The target is small ribosomal subunit protein bS16 from Planctomycetota.

Target sequence: MVRIRLKRMGRRHRPFYRINAIDKRQQRDGRVLENLGWYDPIARDESKQVSLKVDRIKHWLSVGAQPSDTVADLLAKHDVIDPEKRAAQRRARVAGKIEKQEAERRAAEEKARADAEAQAKAAAEAAASAGGDAAAEEPGGDG

Starting minibinder sequence: GLDEEYENKFKSMSDEEIREFLNSNPEFVFKILDEVDKLEEKGLNDKEIFEGLKEKFKDDEEVYKYVFAFAVMFLLPQ

Co-folded model of the target and the binder:
């Protein structure tokens, strides 16, 4: 329900982001519950690129607020959340995506092989029955 | 207060200098951003947001100066 997201402001050549707790139940624009900080990606000093209300962020996380990927990475970089747990979470998600893609590819290969075998069997049966009966039409005409 | 003086001061500064000024007191920037979020929910444009910030913080002299730095950087045309 509650998410922590970046909200862009400033001119098109001066990106600047607010870090907001928002209520996703009001989907149109998401209702801003609280400003939690800001992120200035152009700042020359990396330590000045972000300013965080750490206690408020930890509060929202403790009640189940879900940070976006970009926010989670910022929080880990600045030790607001455990960087190793964040890295492990990212690794697990990548591994799960790879496993899902492999399962889908394997299932597609199994289906293609089964289809090819079914067609080969039907062709062999049609050829075998041509001497005794009229060849059965292939019922697997897709349709 | 010191509206014209502050506006001219920050307009003469580079973007980098304004950013360093804002970073000197991030708590003040947080107060400003809280009000910006409220004003945006009302559908106000950047000029109206600036006027709203001035009204909100007119009695908070420490934050008031930062309203102008913020506006020059993000709300006012160059």
């Amino acid at each position: 329900m509650v998410r922590i997201r970046l909200k862009r402001m400033g001119r098109r050549h001066r990106p600047f982001y607010r870090i907001n707790a928002i209520d996703k139940r009001q989907q149109r624009d998401g209702r801003v519950l609280e400003n939690l900080g800001w992120y200035d990606p152009i700042a020359r000093d990396e330590s000045k690129q972000v300013s965080l209300k750490v206690d408020r962020i930890k509060h929202w996380l403790s009640v189940g607020a879900q940070p976006s990927d970009t926010v989670a990475d910022l929080l880990a970089k600045h030790d607001v959340i455990d960087p190793e747990k964040r890295a492990a979470q990212r690794r697990a998600r990548v591994a799960g995506k790879i496993e899902k893609q492999e399962a889908e590819r394997r299932a597609a290969e199994e289906k293609a092989r089964a289809d090819a075998e079914a067609q080969a069997k039907a062709a062999a049966e049609a050829a075998a029955s041509a001497g005794g009966d009229a060849a059965a039409e292939e019922p697997g005409g897709d349709g | 207060g010191l509206d014209e003086e502050y506006e001219n001061k920050f307009k003469s500064m580079s973007d980098e200098e304004i950013r360093e000024f804002l970073n000197s007191n991030p708590e003040f920037v947080f107060k400003i951003l809280d009000e910006v979020d409220k004003l945006e929910e009302k559908g106000l444009n950047d000029k109206e947001i600036f006027e709203g910030l001035k009204e909100k913080f007119k009695d908070d002299e420490e934050v008031y100066k930062y309203v102008f730095a913020f506006a020059v950087m993000f709300l006012l045309p160059q």

All structures and mutational effects described here come from computation, not from experiment.

In round 1, the p.Asp15Glu/p.Glu20Tyr variant is predicted to bind about as well as the starting design, which remains the reference. Binder Glu15 keeps the salt bridge to target Arg14 and adds packing against it, whereas Tyr20 gives up the salt bridge to target Lys48.

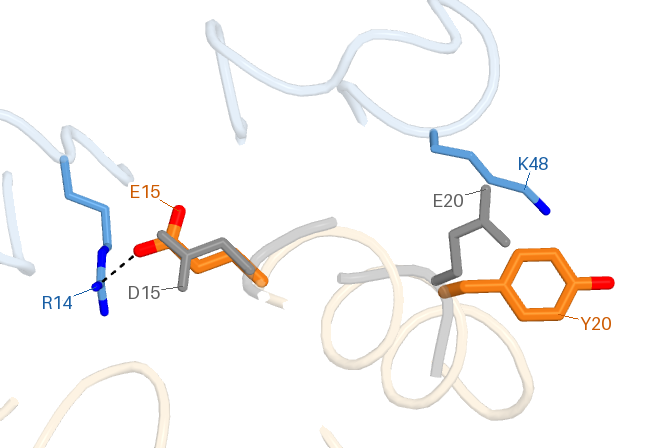
The p.Asp15Glu/p.Glu20Tyr sites, with old side chains in gray, new ones in orange, and target Arg14 and Lys48 in blue. The close-ups each come from a single predicted structure, whose polar contacts are dashed; only those that persist from model to model count as bonds in the text.

In round 2, predicted affinity for the p.Asn23Gly variant stays about the same. Removing this helix 2 side chain ends its contact with target Trp38, suggesting that asparagine contributes little there.

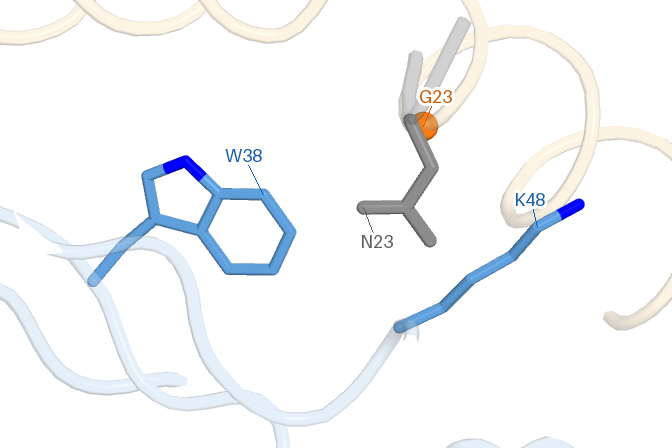
Binder p.Asn23Gly beside target Trp38 and Lys48.

In round 3, following p.Leu33Lys/p.Asp37Ala, computed affinity decreases, and the complex cannot be modelled reliably. In the reference, Leu33 of binder helix 3 lies against target Phe16, Arg18, Asn35 and Trp38, while binder Asp37 pairs with target Arg18. Burying a charge and removing a salt bridge are both plausible causes.

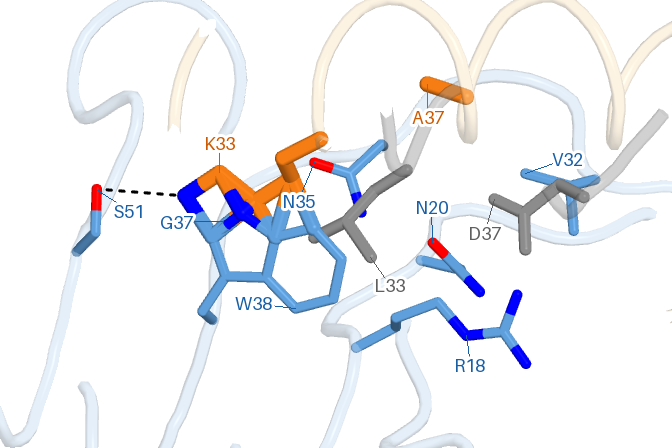
Binder p.Leu33Lys/p.Asp37Ala with target Arg18, Asn20, Val32, Asn35 and Trp38.

In round 4, p.Glu20Tyr alone is expected to leave binding much as in the reference. The tyrosine rests against target Lys48 in place of the salt bridge, which therefore appears dispensable.

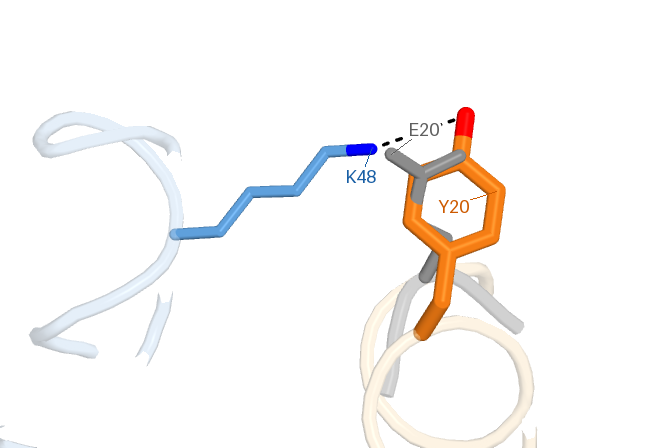
Binder p.Glu20Tyr beside target Lys48.

In round 5, predicted affinity for the p.Asn23Glu variant is essentially unchanged. Asparagine leans on target Trp38, whereas glutamate only grazes Trp38 and Lys48, forming no salt bridge despite the nearby positive charge.

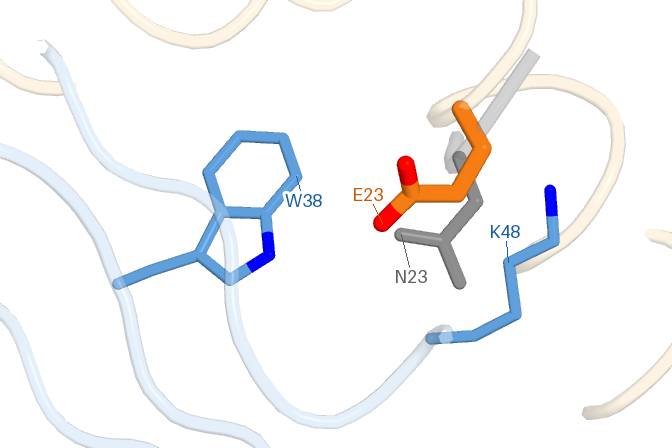
Binder p.Asn23Glu beside target Trp38 and Lys48.

In round 6, following p.Glu7Tyr/p.Val36Ile, computed affinity increases greatly, and the variant becomes the reference. In binder helix 3, Val36 scarcely reaches target Met9 and Arg18, but the larger isoleucine packs against Met9. Binder Phe70 and Phe74 also gain contacts with target Phe16 and Arg14, respectively. Position 7, in helix 1, makes no lasting target contact before or after. Better hydrophobic packing is a reasonable explanation, although neither mutation is tested alone.

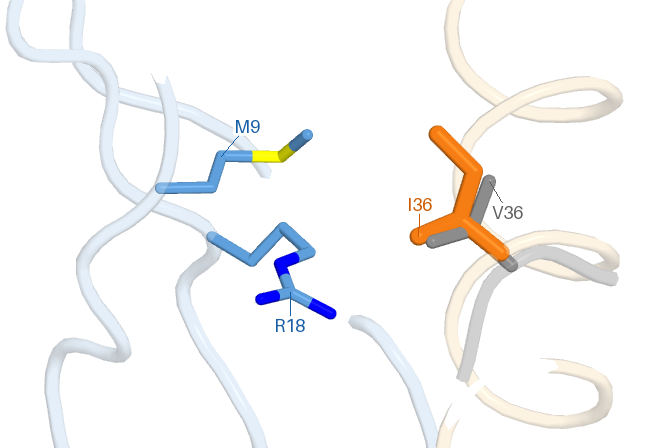
Binder p.Val36Ile with target Met9 and Arg18.

In round 7, the p.Asp46Asn variant is predicted to bind about as well as the reference. This helix 4 position is peripheral: aspartate has no persistent target contact, and asparagine merely brushes target Gly10.

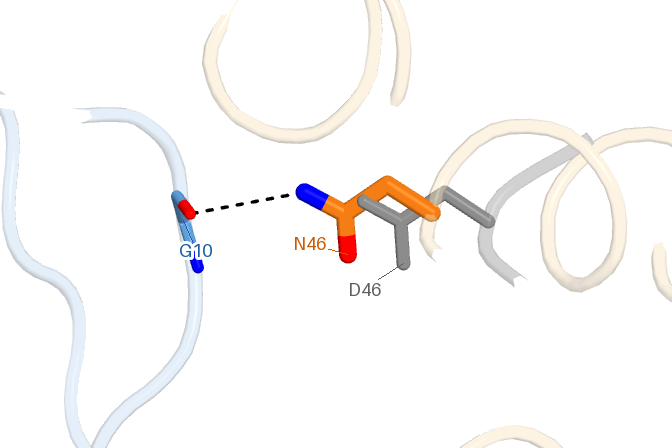
Binder p.Asp46Asn near target Gly10.

In round 8, predicted affinity for the p.Asp37Asn variant goes up, and the mutation is carried forward. The salt bridge to target Arg18 becomes a hydrogen bond, while the hydrogen bond to target Asn20 and the packing against Val32 persist. Binder Asp34 gains a hydrogen bond to the backbone of target Asn35. A neutral amide may be cheaper to desolvate, especially as binder Glu40 already offers Arg18 a countercharge.

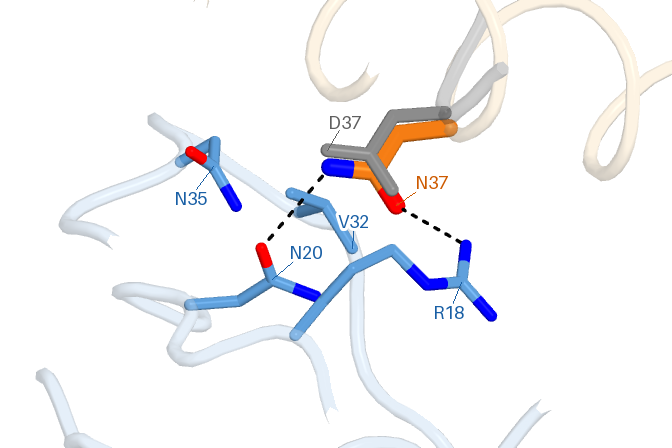
Binder p.Asp37Asn with target Arg18, Asn20, Val32 and Asn35.

In round 9, following p.Ile36Lys/p.Met73Phe, computed affinity decreases sharply, and no dependable binding arrangement emerges. In the reference, Ile36 touches target Met9, and Met73, in helix 5, makes a backbone hydrogen bond to target Arg14. A charge at a nonpolar contact, a rigid ring replacing a flexible chain, or both could be responsible.

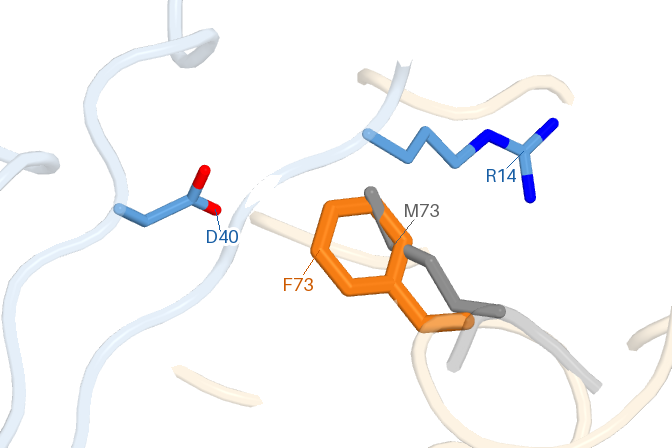
Binder p.Met73Phe, superimposed on the reference pose, with target Arg14 and Asp40.

In round 10, the p.Asn23Tyr variant is predicted to bind more avidly than the reference, and replaces it. Asn23 at this stage contacts only target Lys48. Tyrosine extends across target Phe16, Trp38, Asp40 and Lys48 and hydrogen bonds to Asp40, probably suiting this site because it offers both an aromatic face and a polar tip. Elsewhere, binder Glu41 gains a salt bridge to target Arg31, although binder Asp34 loses its polar contacts and Ile36 draws away from target Met9.

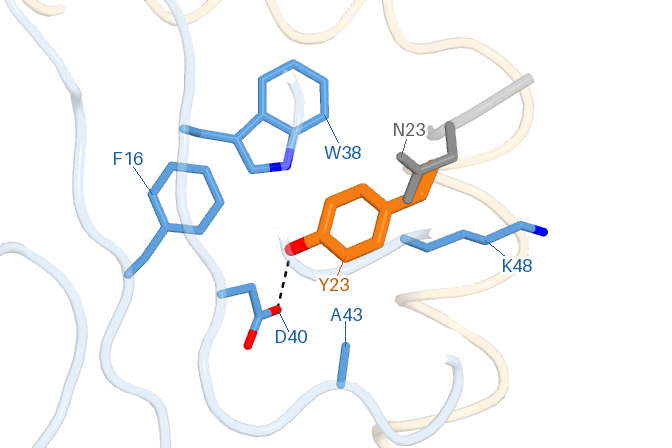
Binder p.Asn23Tyr with target Phe16, Trp38, Asp40 and Lys48.

In round 11, predicted affinity for the p.Tyr23Thr/p.Asn37Lys variant goes down steeply. Threonine retains target Trp38 and Lys48 but no longer reaches Phe16 or Asp40. Lysine still touches target Val32, but loses the hydrogen bonds to Arg18 and Asn20 and brings a like charge near the arginine. Both mutations may contribute.

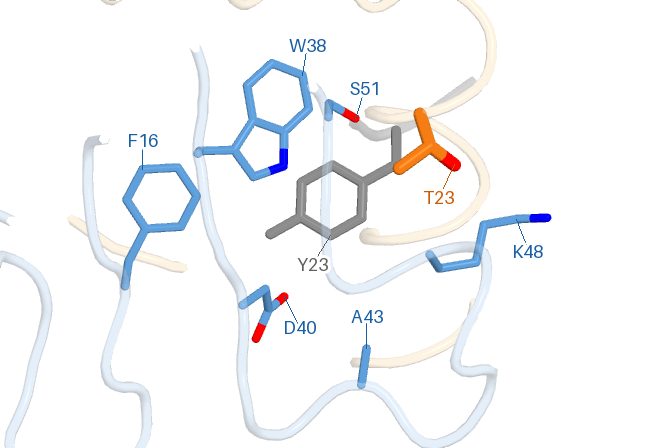
Binder p.Tyr23Thr with target Phe16, Trp38, Asp40 and Lys48.

In round 12, following p.Leu2Ile/p.Glu16Asp, computed affinity is maintained, and the reference stands. Binder position 2 does not engage the target in either form. The shorter Asp16 still lies against target Arg44 but loses the hydrogen bond to its backbone, apparently at little cost.

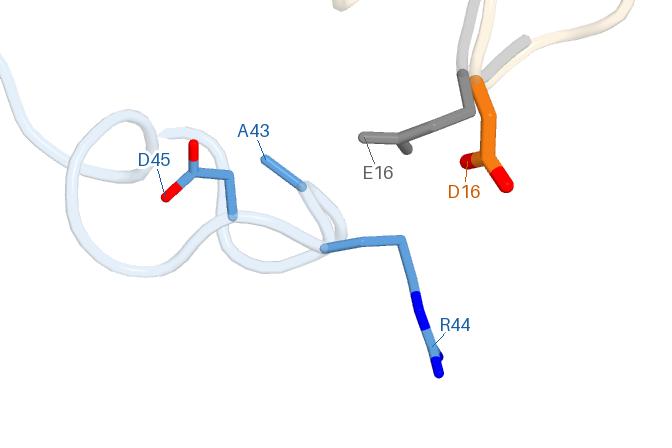
Binder p.Glu16Asp beside target Ala43, Arg44 and Asp45.

In round 13, the p.Ile36Glu variant is expected to bind less avidly than the reference. Isoleucine now only skims target Met9 and Arg18, whereas glutamate packs against the former and forms a salt bridge with the latter, so the local contacts do not explain the decline. The cost of partly burying a carboxylate may matter, as may the lost contact between binder Phe70 and target Phe16.

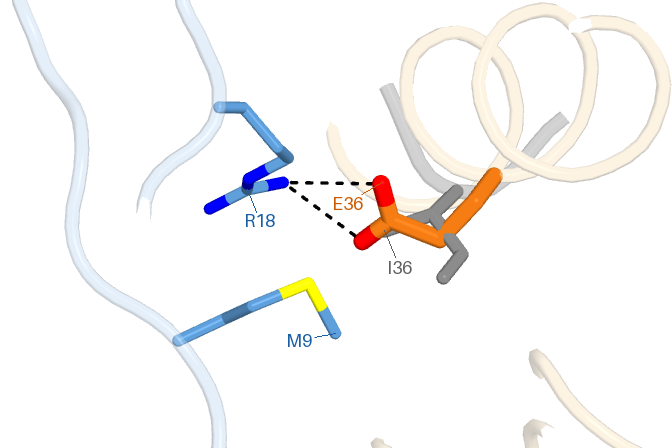
Binder p.Ile36Glu with target Met9 and Arg18.

In round 14, predicted affinity for the p.Arg19Gly variant goes down. From binder helix 2, arginine stretches along target loop residues Asp40, Ile42 and Ala43 and forms a salt bridge with Asp40. Glycine forfeits all of this and may also destabilize the helix.

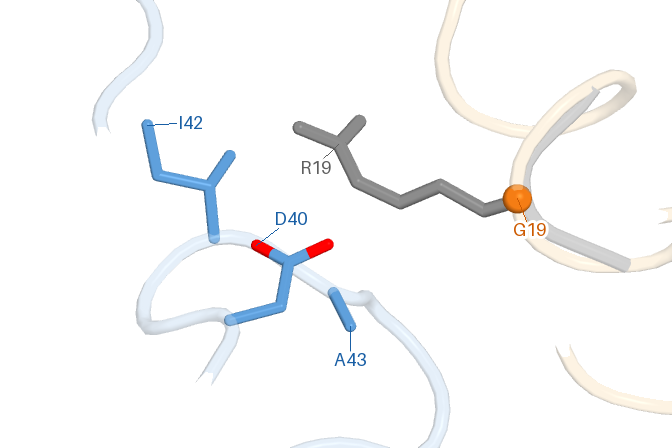
Binder p.Arg19Gly with target Asp40, Ile42 and Ala43.

In round 15, following p.Phe74Asp, computed affinity decreases greatly. This helix 5 phenylalanine sits against target Gly10, Arg14 and Phe16, whereas aspartate keeps only Gly10 and forms no salt bridge with Arg14. The site seems to need a broad nonpolar surface despite its basic surroundings.

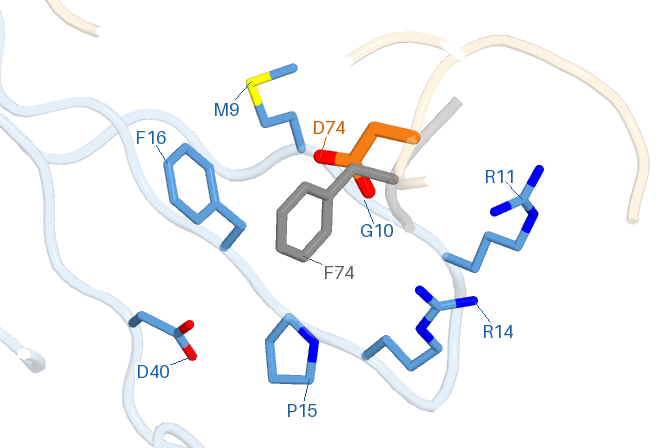
Binder p.Phe74Asp with target Met9, Gly10, Arg14 and Phe16.

In round 16, the p.Tyr23Ala variant is predicted to bind less avidly than the reference. Alanine touches only target Lys48, losing Phe16, Trp38 and the hydrogen bond to Asp40. Contacts recovered by binder Asp34 and Ile36 apparently do not compensate, supporting a direct role for the tyrosine.

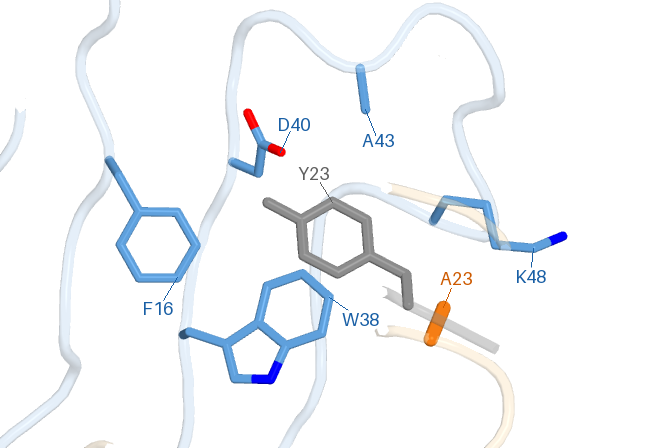
Binder p.Tyr23Ala with target Phe16, Trp38, Asp40 and Lys48.

In round 17, predicted affinity for the p.Leu33Ile/p.Pro77Phe variant stays about the same, and neither mutation is kept. Isoleucine preserves leucine's contacts with target Phe16, Arg18, Asn35 and Trp38, consistent with their similar chemistry. In the binder's tail, Phe77 meets target Arg11 more fully than proline does, without evident benefit.

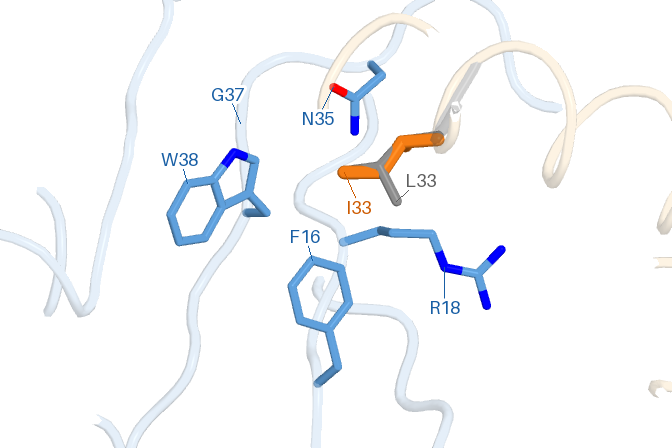
Binder p.Leu33Ile with target Phe16, Arg18, Asn35 and Trp38.

In round 18, following p.Met73Tyr, computed affinity decreases sharply. Tyrosine keeps both the backbone hydrogen bond and the packing with target Arg14, so its own contacts do not account for the drop. However, binder Glu16 and Val72 lose hydrogen bonds to target Arg44 and Arg14, respectively, and binder Arg19 loses packing against target Asp40. The bulky ring may shift how helices 2 and 5 sit on the target.

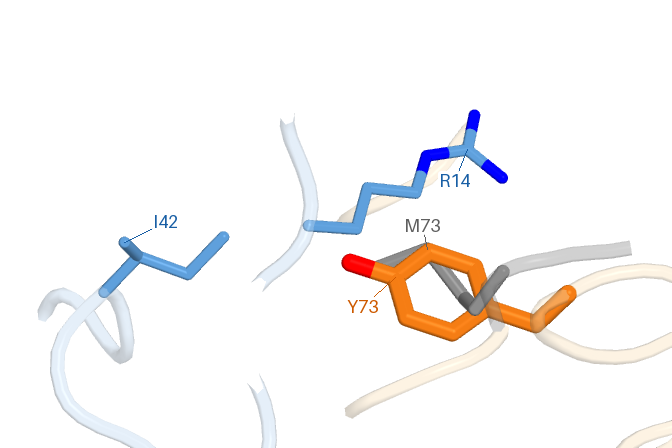
Binder p.Met73Tyr with target Arg14 and Ile42.

In round 19, the p.Val29Met variant is expected to bind about as well as the reference, and is not retained. Valine in helix 3 contacts target Trp38, and methionine also reaches Phe16. The added packing may be offset as binder Leu33 loses target Asn35 and binder Glu41 loses its salt bridge to target Arg31.

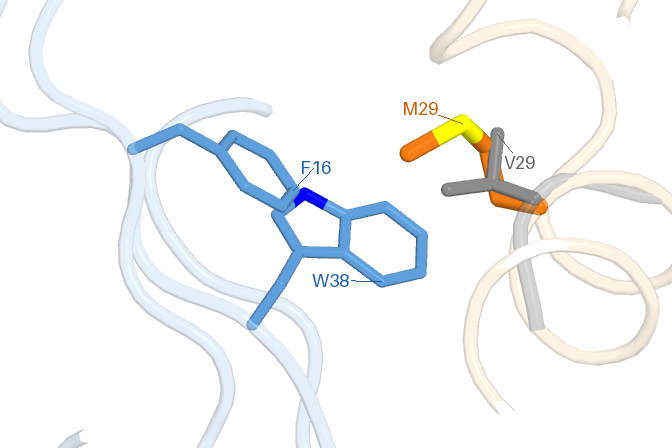
Binder p.Val29Met with target Phe16 and Trp38.

The best design overall is the round 10 variant, which carries p.Glu7Tyr/p.Asn23Tyr/p.Val36Ile/p.Asp37Asn. Its interface is modelled with confidence, and it is predicted to bind far better than the starting design.

Final sequence: GLDEEYYNKFKSMSDEEIREFLYSNPEFVFKILDEINKLEEKGLNDKEIFEGLKEKFKDDEEVYKYVFAFAVMFLLPQ

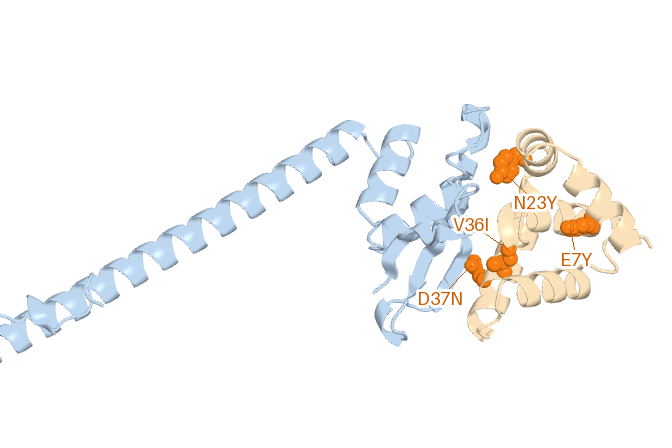
The final complex, with the target in pale blue, the binder in pale orange, and side chains that differ from the start as orange spheres.

The predictions favor a binder that covers target Met9, Phe16 and Trp38 with nonpolar side chains. On the binder, this means tyrosine at 23, which also hydrogen bonds to target Asp40, aliphatic residues at 29, 33 and 36, and phenylalanine at 74, supported by the untested Phe30 and Phe70. Isoleucine at 36 is favored, with the caveat that it arrives together with Tyr7. Around this core, the models prefer binder Arg19 opposite target Asp40 and a neutral amide at 37 opposite target Arg18 and Asn20, while the end of helix 5 makes backbone hydrogen bonds to target Arg11 and Arg14. Binder positions 15, 16, 20 and 46 tolerate the changes tried. The predictions disfavor charge at 36 or 74, truncation of Arg19 or Tyr23, and an aromatic ring in place of Met73; lysine at 33 or 37 is also suspect, although each is tested only alongside another mutation.